Mutations in a nanobody against a Moraxella acetyltransferase

The target is the [ribosomal protein bS18]-alanine N-acetyltransferase of Moraxella atlantae: MQNNRTASANYIHQIAHLERVLFDDAWTALSIGHWLSFTGHLAAVRLSLDGQLIGYALISQVFDSADLLRVGIAPDYQRQGIAQQLLTTVTAQLKQQSVERLLLEVREDNTAARALYGKLGFQQIHIRKNYYKNTDGSRCDALILQLDLTTCR

The starting binder is a nanobody of 124 residues: DVQLVESGGGLVQPGGSLRLSCAASGFTFSTYTMGWFRQAPGKEREFIGAINTSGSKAYYAVSEKGRFTISRDNSKNTLYLQMNSLRPEDTAVYYCAANFGNSVRPLPRGWEYWGQGTLVTVSS

Structure prediction before any mutation:
């Protein structure tokens, strides 16, 4: 059983590495470290059998709500259900802490992420119209999804 | 259209107090978490705190050290920031922000609506 409430310096740099591999707007190790200093912020991690970081989730918990800010899975380990397993572990931990809801925002056109969140039981509760600007000048809605943690046993 | 309009800023002496207001319109105020940010000259916008949709709980940045109090009046669609024991380093433009549901993000990214800001100057 992994305890992921506080990321070590080793995990912060490994998370930053995967950020650079996975995202155009990658978080730096400095930014992740600063972000983790806030009360209620945590990084959940998944390691391979060799101890290599292969997945992570960044969560901000305030009051009875939590926000999922980022989920990343190493490219060689994608499409193996690891994101779903990681988020299932995170939601179980949040329920134990009496958190009532988990929220996220996702691009309307990110069909893969939306499918994952739908499988996990997230439901759309709000739309921010034309929130994201695409490189070609067009715009895309942000969907606000919520997982109700009070009704899942 | 959505509007958030801050007021109550101005010049105040060190050690003084000031109460800011944020009048909201164009959305159902009681379904939004409300927050306060500030931006000093040459610095990034900094989170001050937020208050949940009902007004029952407020969350403050550690740096505030108990000098600021956030409240809201859902019957008047108004958010408040009471600032006490003001210091020159509190000089900044103060912004209110809104986010749907009980979601608090202590970073400017991810907040849905923003006010135009009100200037607070703390100087003798």
């Amino acid at each position: 059983m992994q305890n992921n409430r506080t990321a070590s310096a080793n995990y912060i740099h490994q998370i930053a590495h995967l950020e650079r591999v996975l995202f155009d707007d990658a978080w730096t190790a400095l930014s992740i470290g600063h972000w983790l200093s806030f009360t209620g912020h945590l990084a959940a991690v998944r390691l391979s059998l060799d101890g290599q970081l292969i997945g992570y989730a960044l969560i901000s918990q305030v009051f009875d709500s939590a926000d999922l800010l980022r989920v990343g899975i190493a490219p060689d380990y994608q499409r193996q259900g690891i994101a779903q397993q990681l988020l299932t572990t995170v939601t179980a931990q949040l329920k134990q802490q009496s958190v009532e809801r988990l929220l996220l925002e996702v691009r309307e056109d990110n069909t893969a992420a939306r499918a994952l969140y739908g499988k996990l039981g997230f439901q759309q509760i709000h739309i921010r119209k034309n929130y994201y600007k695409n490189t070609d000048g067009s715009r895309c809605d942000a969907l606000i999804l919520q997982l109700d943690l009070t009704t899942c046993r | 259209d959505v509007q958030l309009v801050e007021s109550g800023g101005g010049l105040v002496q060190p050690g003084g107090s000031l109460r800011l207001s944020c009048a909201a319109s164009g959305f159902t105020f009681s379904t939004y978490t409300m927050g306060w940010f500030r931006q000093a000259p040459g610095k990034e916008r900094e989170f001050i705190g937020a208050i949940n949709t009902s007004g029952s709980k407020a969350y403050y940045a550690v740096s505030e050290k108990g000098r600021f109090t956030i409240s809201r009046d859902n019957s008047k669609n108004t958010l408040y920031l009471q600032m006490n024991s003001l210091r020159p380093e509190d000089t900044a433009v103060y912004y209110c922000a809104a986010n749907f549901g009980n979601s608090v993000r202590p970073l400017p990214r991810g907040w849905e609506y923003w006010g135009q800001g009100t200037l607070v100057t703390v100087s003798s």

The site on the target spans strands, loops and part of a helix. It offers nonpolar surface at Trp27, Trp35, Val62, Phe63, Leu69 and Ile125, acidic groups at Asp25, Asp64, Asp67 and Glu105, and basic ones at Arg70, Arg101 and Arg128, along with the polar rings of His126 and Tyr131. Numbering runs sequentially along each chain and follows no antibody scheme.

All structures and binding effects here are computed estimates, which only experiments could confirm. Each trial is made from, and compared with, the best design so far, called the reference.

1. What happens when p.Glu112Val puts a small hydrocarbon in place of an acid in CDR3? Predicted binding is reduced. Glu112 hydrogen-bonds to target His126 and lies against target Arg128 in a salt bridge, whereas valine only grazes that arginine. Binder Tyr32, Asn99 and Arg109 also lose polar links, and new contacts from binder Tyr59 and Asn102 do not make up the difference. The carboxylate probably helps organize a wider network.

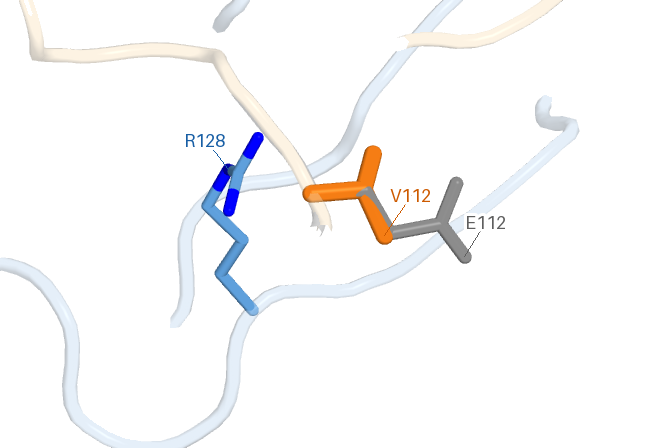
The p.Glu112Val mutation beside target Arg128, with the old binder laid onto the new pose, the old side chain gray, the new one orange and target residues blue. Dashes in these pictures mark polar contacts in a single prediction; the text goes by what most predictions agree on, which may be fewer bonds.

2. Does removing a positive charge from CDR2, with p.Lys57Val, make a difference? Predicted binding is essentially unchanged, and the reference keeps its lysine. Either side chain rests against target Phe63, which suggests that this contact needs some hydrocarbon surface and has little use for the charge.

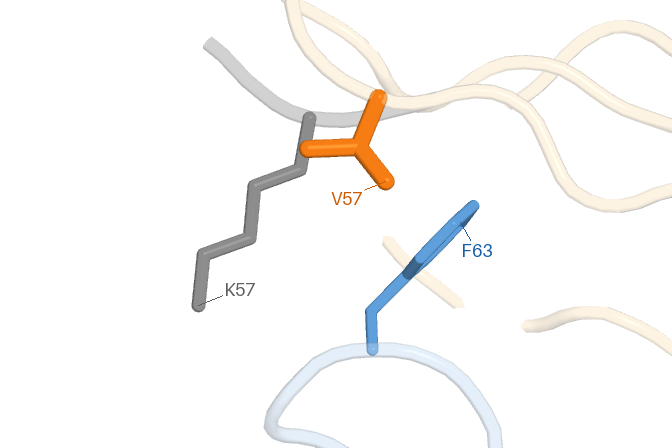
Binder position 57 in p.Lys57Val, with target Phe63.

3. Can a flexible amide stand in for an aromatic ring in CDR2, as in p.Tyr59Gln? The calculation disfavors it. Tyr59 covers target Val62 and Phe63 and hydrogen-bonds to the backbone of target Thr39. Glutamine retains only the Val62 contact. It can form hydrogen bonds in principle, but seems to lack the reach and broad face needed here.

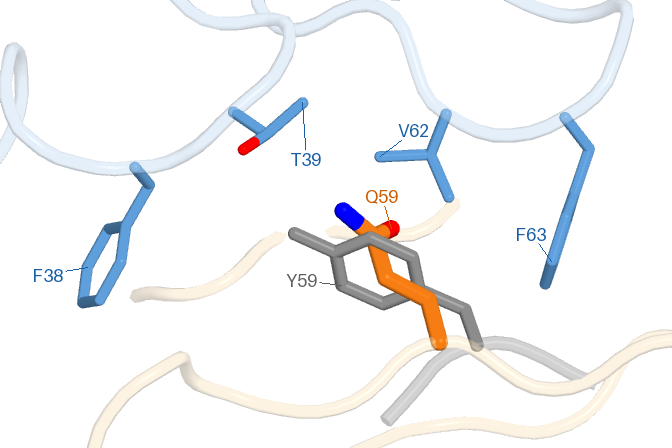
The p.Tyr59Gln mutation among target Phe38, Thr39, Val62 and Phe63.

4. What comes of adding hydrophobic bulk to CDR3 through p.Ser103Ile and p.Val104Ile? The modelled interface deteriorates. Binder position 103 trades a hydrogen bond to target Asp67 for nonpolar contact with target Leu103, while position 104 stays against target Val62. The backbone bond from binder Asn102 to target Ser65 disappears, as does the salt bridge from binder Arg109 to target Asp25. Depriving Asp67 of a polar partner is a plausible cost, although neither mutation is tested alone.

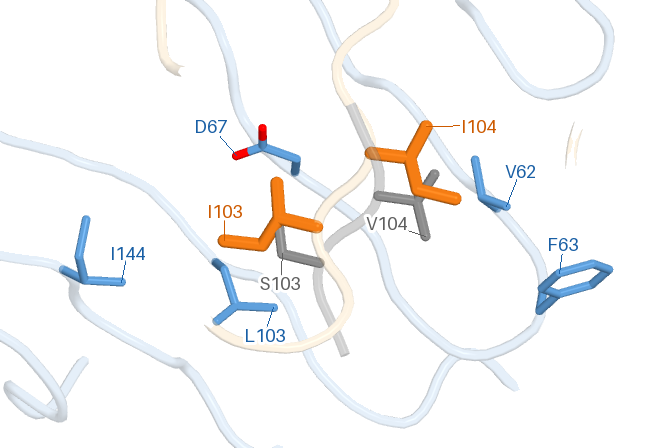
The p.Ser103Ile and p.Val104Ile mutations, with target Val62, Phe63, Asp67, Leu103 and Ile144.

5. How does CDR3 respond to p.Val104Pro together with p.Arg109Ser? The pair is predicted to weaken binding. Proline still meets target Val62, as valine does, but serine finds no lasting partner. The salt bridge to target Asp25 therefore goes, along with a potentially repulsive approach to target Arg70. Binder Tyr32 and Tyr59 lose hydrogen bonds too, and binder Arg105 leaves target Leu69. The missing charge, the stiffer backbone or both could be responsible.

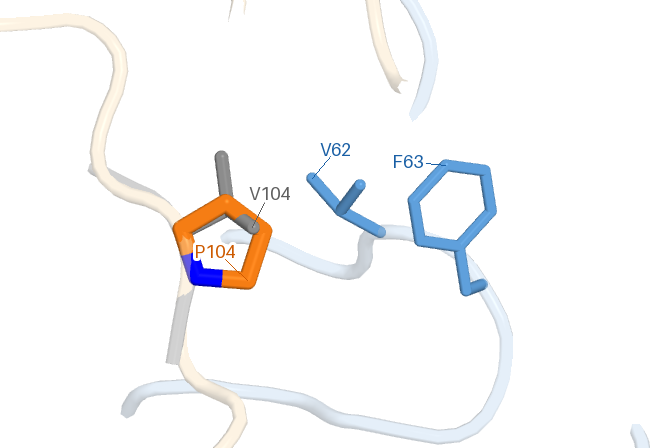
The p.Val104Pro mutation next to target Val62 and Phe63.

6. Suppose p.Leu107Gly removes one CDR3 side chain while p.Glu112Gln neutralizes another: what follows? Predicted binding is greatly reduced, and the binder cannot be placed reliably. In the reference, Leu107 lies against target Trp27 and Trp35, and Glu112 pairs with target Arg128. Glycine offers no comparable surface and glutamine cannot form a salt bridge, but their shares of the loss cannot be separated.

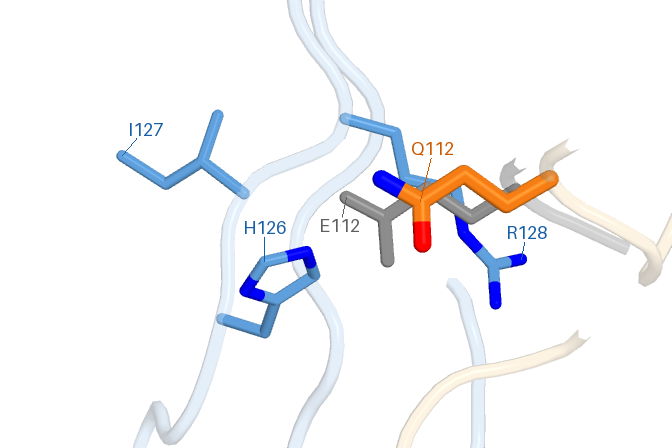
The p.Glu112Gln mutation, with target His126, Ile127 and Arg128.

7. What about two chemically modest changes in CDR3, p.Asn99Gln and p.Glu112Gln? They are strongly disfavored by the calculation, which yields no dependable arrangement of the complex. Both original residues engage target Arg128, Asn99 by a hydrogen bond and Glu112 by a salt bridge. Lengthening one partner while neutralizing the other may undo a closely fitted setting for that arginine. Gln112 also appears in the previous trial, which makes it a suspect without isolating it.

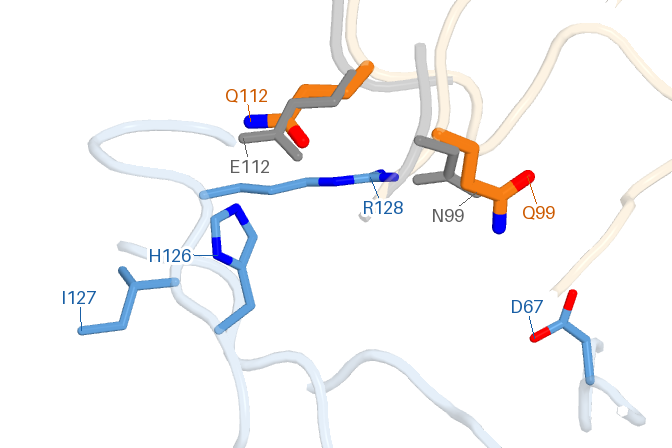
The p.Asn99Gln and p.Glu112Gln mutations, with target Asp67, His126, Ile127 and Arg128.

8. Where does p.Phe100Gly, which exchanges a CDR3 ring for backbone freedom, leave the design? The modelled interface deteriorates sharply. Phe100 sits against target Ile125 and His126, while the variant's position is too uncertain for its contacts to be read. Glycine presumably gives up that packing, and may loosen the loop as well.

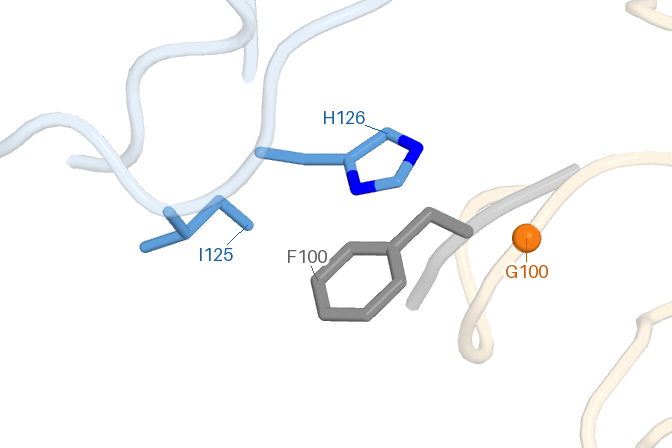
Binder position 100 in p.Phe100Gly, with target Ile125 and His126.

9. What if CDR2 gains a proline through p.Ala58Pro while CDR3 gives one up through p.Pro106Leu? The calculation shows no real preference, so neither is carried forward. Binder position 58 only brushes target Phe63 in either form, and Leu106 takes over the proline's contacts with target Phe38 and His41. Both positions appear tolerant, unless opposing effects cancel.

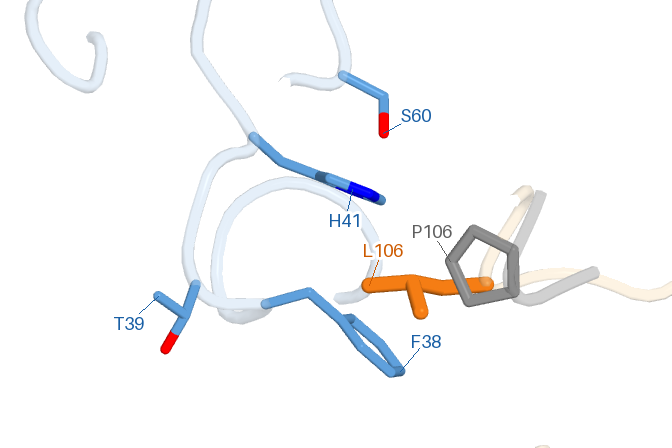
The p.Pro106Leu mutation among target Phe38, Thr39, His41 and Ser60.

10. Turning to CDR1, what is the effect of p.Tyr32Leu? It is predicted to weaken binding severely. Tyr32 hydrogen-bonds to target His126, which a leucine side chain cannot do. No trustworthy model of the variant complex emerges, so it remains open whether the hydroxyl or the ring's shape matters more.

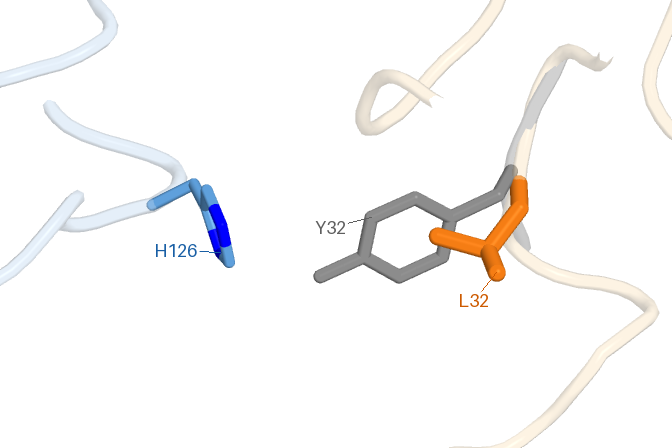
The p.Tyr32Leu variant laid onto the earlier design's pose, with target His126.

11. How do two methionines fare, p.Ala58Met in CDR2 and p.Val104Met in CDR3? Predicted binding is improved, and this double mutant becomes the reference. Met104 keeps valine's contact with target Val62 and extends to target Phe63, while Met58, like alanine, hardly meets that ring. The gain comes despite loss of the backbone bond from binder Asn102 to target Ser65. A long, flexible side chain at 104 may cover surface that isoleucine and proline miss, but the credit belongs to the pair.

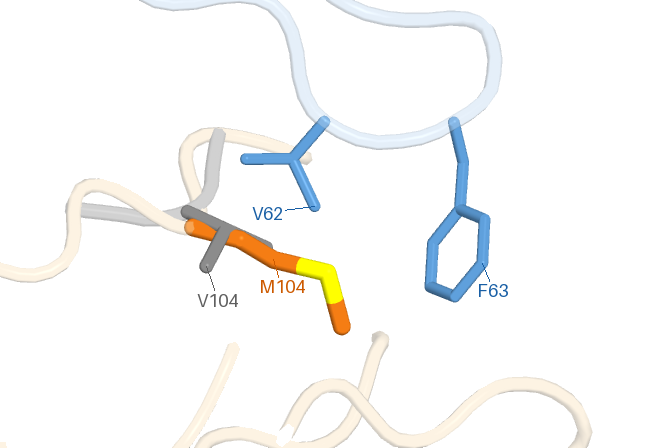
The p.Val104Met mutation beside target Val62 and Phe63.

12. With the methionines in place, what does a new positive charge in CDR3, p.Leu107Arg, bring? It brings a large reduction in predicted binding. Arginine lies against target Trp27 and Trp35 just as leucine does, but binder Tyr59 leaves target Phe63, and a backbone hydrogen bond from binder Trp111 to target Tyr131 is lost. The local contacts alone do not explain so large an effect. One possibility is the cost of stripping water from a charged group in nonpolar surroundings.

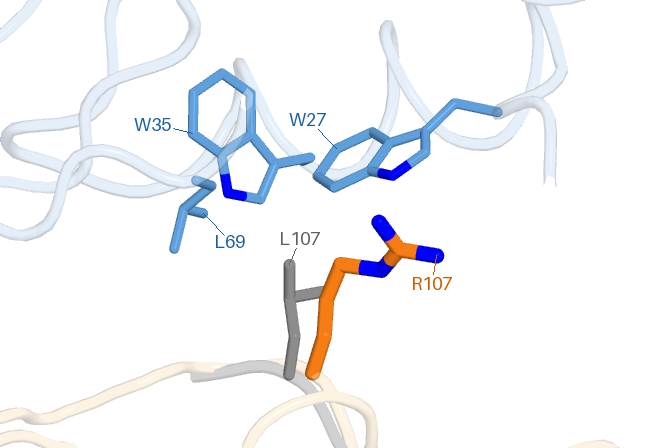
The p.Leu107Arg mutation, with target Trp27, Trp35 and Leu69.

13. Does constraining the CDR3 backbone with p.Asn99Pro help or hinder? The calculation disfavors it heavily and settles on no credible placement. Proline has no side-chain amide to reproduce the hydrogen bond from Asn99 to target Arg128. Its ring may also redirect the start of the loop that supplies most of the interface.

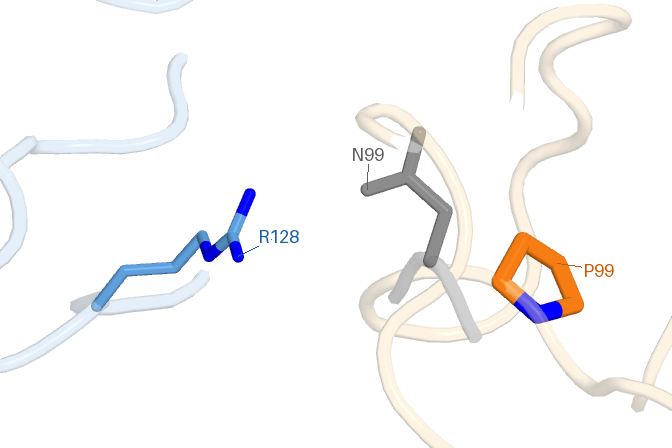
Binder position 99 in p.Asn99Pro, with target Arg128.

14. What happens when p.Gly110Trp swaps the smallest residue for the largest in CDR3? Predicted binding falls steeply. Tryptophan preserves glycine's backbone bond to target Arg128 and adds packing against target Trp27, Leu69 and Glu105. However, binder Tyr32 loses target His126, binder Tyr59 loses target Phe63, and binder Arg105 comes near the like charge of target Arg128. The backbone bond to target Tyr131 passes from binder Trp111 to Arg109. The ring seems to make room for itself at the expense of the surrounding fit.

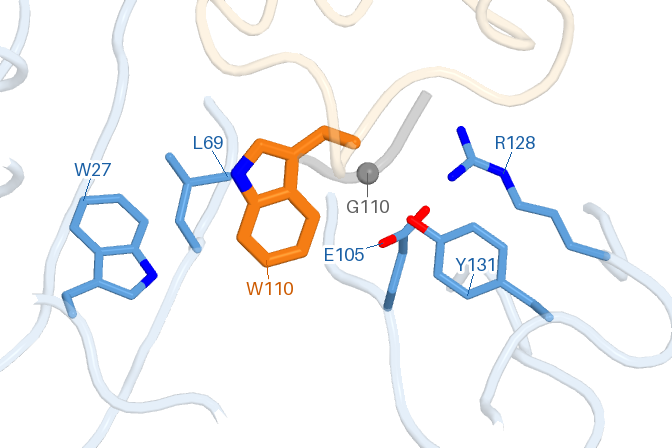
The p.Gly110Trp mutation among target Trp27, Leu69, Glu105, Arg128 and Tyr131.

15. Can aromatic bulk move along CDR3, with p.Phe100Asn and p.Leu107Trp? The modelled interface deteriorates badly. Asn100 still touches target His126 but gives up target Ile125. Trp107 keeps target Trp35 and meets target His34 and Phe38, while losing leucine's contact with target Trp27. Reduced nonpolar cover at one position and an oversized ring at the other could each contribute.

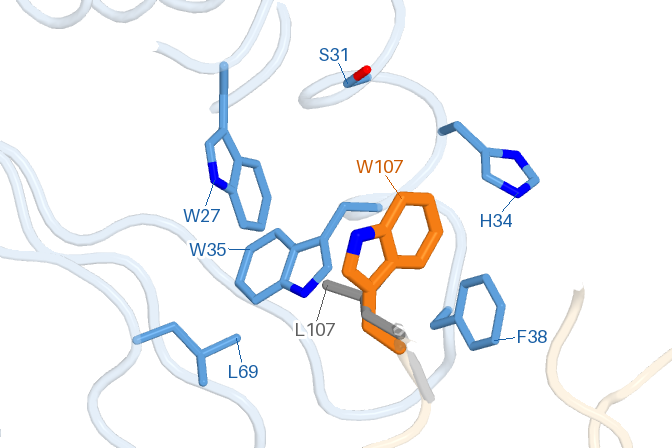
The p.Leu107Trp mutation, with target Trp27, Ser31, His34, Trp35, Phe38 and Leu69.

16. And if p.Asn102Asp turns a CDR3 amide into an acid of nearly the same shape? This is predicted to strengthen binding, and the variant becomes the reference. Asn102 makes only glancing contact with target Ser65 and Arg101, whereas aspartate settles against Arg101 and forms a salt bridge. As the sole mutation, it accounts for the gain, most likely by supplying a complementary charge where there is little contact to sacrifice.

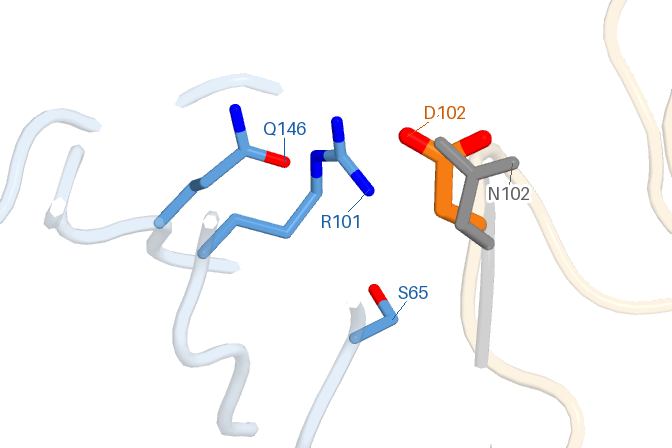
The p.Asn102Asp mutation, with target Ser65, Arg101 and Gln146.

The best design overall carries p.Ala58Met, p.Asn102Asp and p.Val104Met, and its predicted binding is greatly improved over the start, with a confidently modelled interface: DVQLVESGGGLVQPGGSLRLSCAASGFTFSTYTMGWFRQAPGKEREFIGAINTSGSKMYYAVSEKGRFTISRDNSKNTLYLQMNSLRPEDTAVYYCAANFGDSMRPLPRGWEYWGQGTLVTVSS

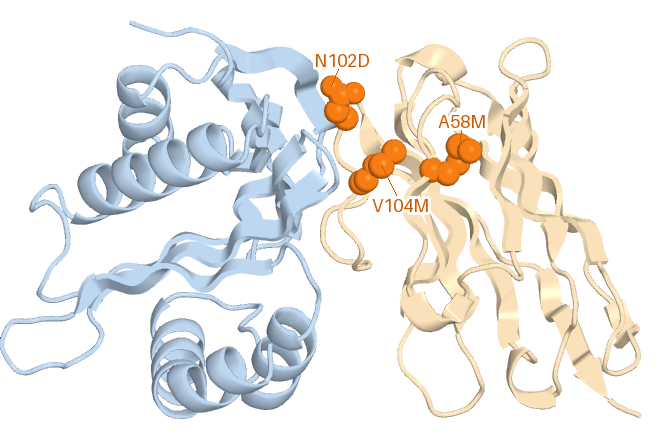
The whole final complex, with the target pale blue, the binder pale orange and the side chains that differ from the start as orange spheres.

What, then, does this target want from a binder? The predictions favor an interface carried mainly by CDR3, with closely fitted polar partners around target His126 and Arg128. On the binder, these are tyrosine at 32, asparagine at 99, glutamate at 112 and the backbone of glycine at 110. An acid at 102, facing target Arg101, is also favored. The best model retains binder Ser103 against target Asp67, binder Arg105 against target Asp67 and Glu105, and binder Arg109 against target Asp25, though no trial isolates their contributions.

For the nonpolar patches, the calculation prefers binder Phe100 on target Ile125 and His126, binder Leu107 by target Trp27, and binder Tyr59 and Met104 over target Val62 and Phe63, with Met104 tested only alongside Met58. Binder positions 57, 58 and 106 appear to allow some variety. The predictions argue against removing the binder's rings at 32, 59 and 100 or its acid at 112, and against proline at 99, arginine at 107 or a bulky ring at 110. New contacts tend to be favored where they leave the existing fit largely intact.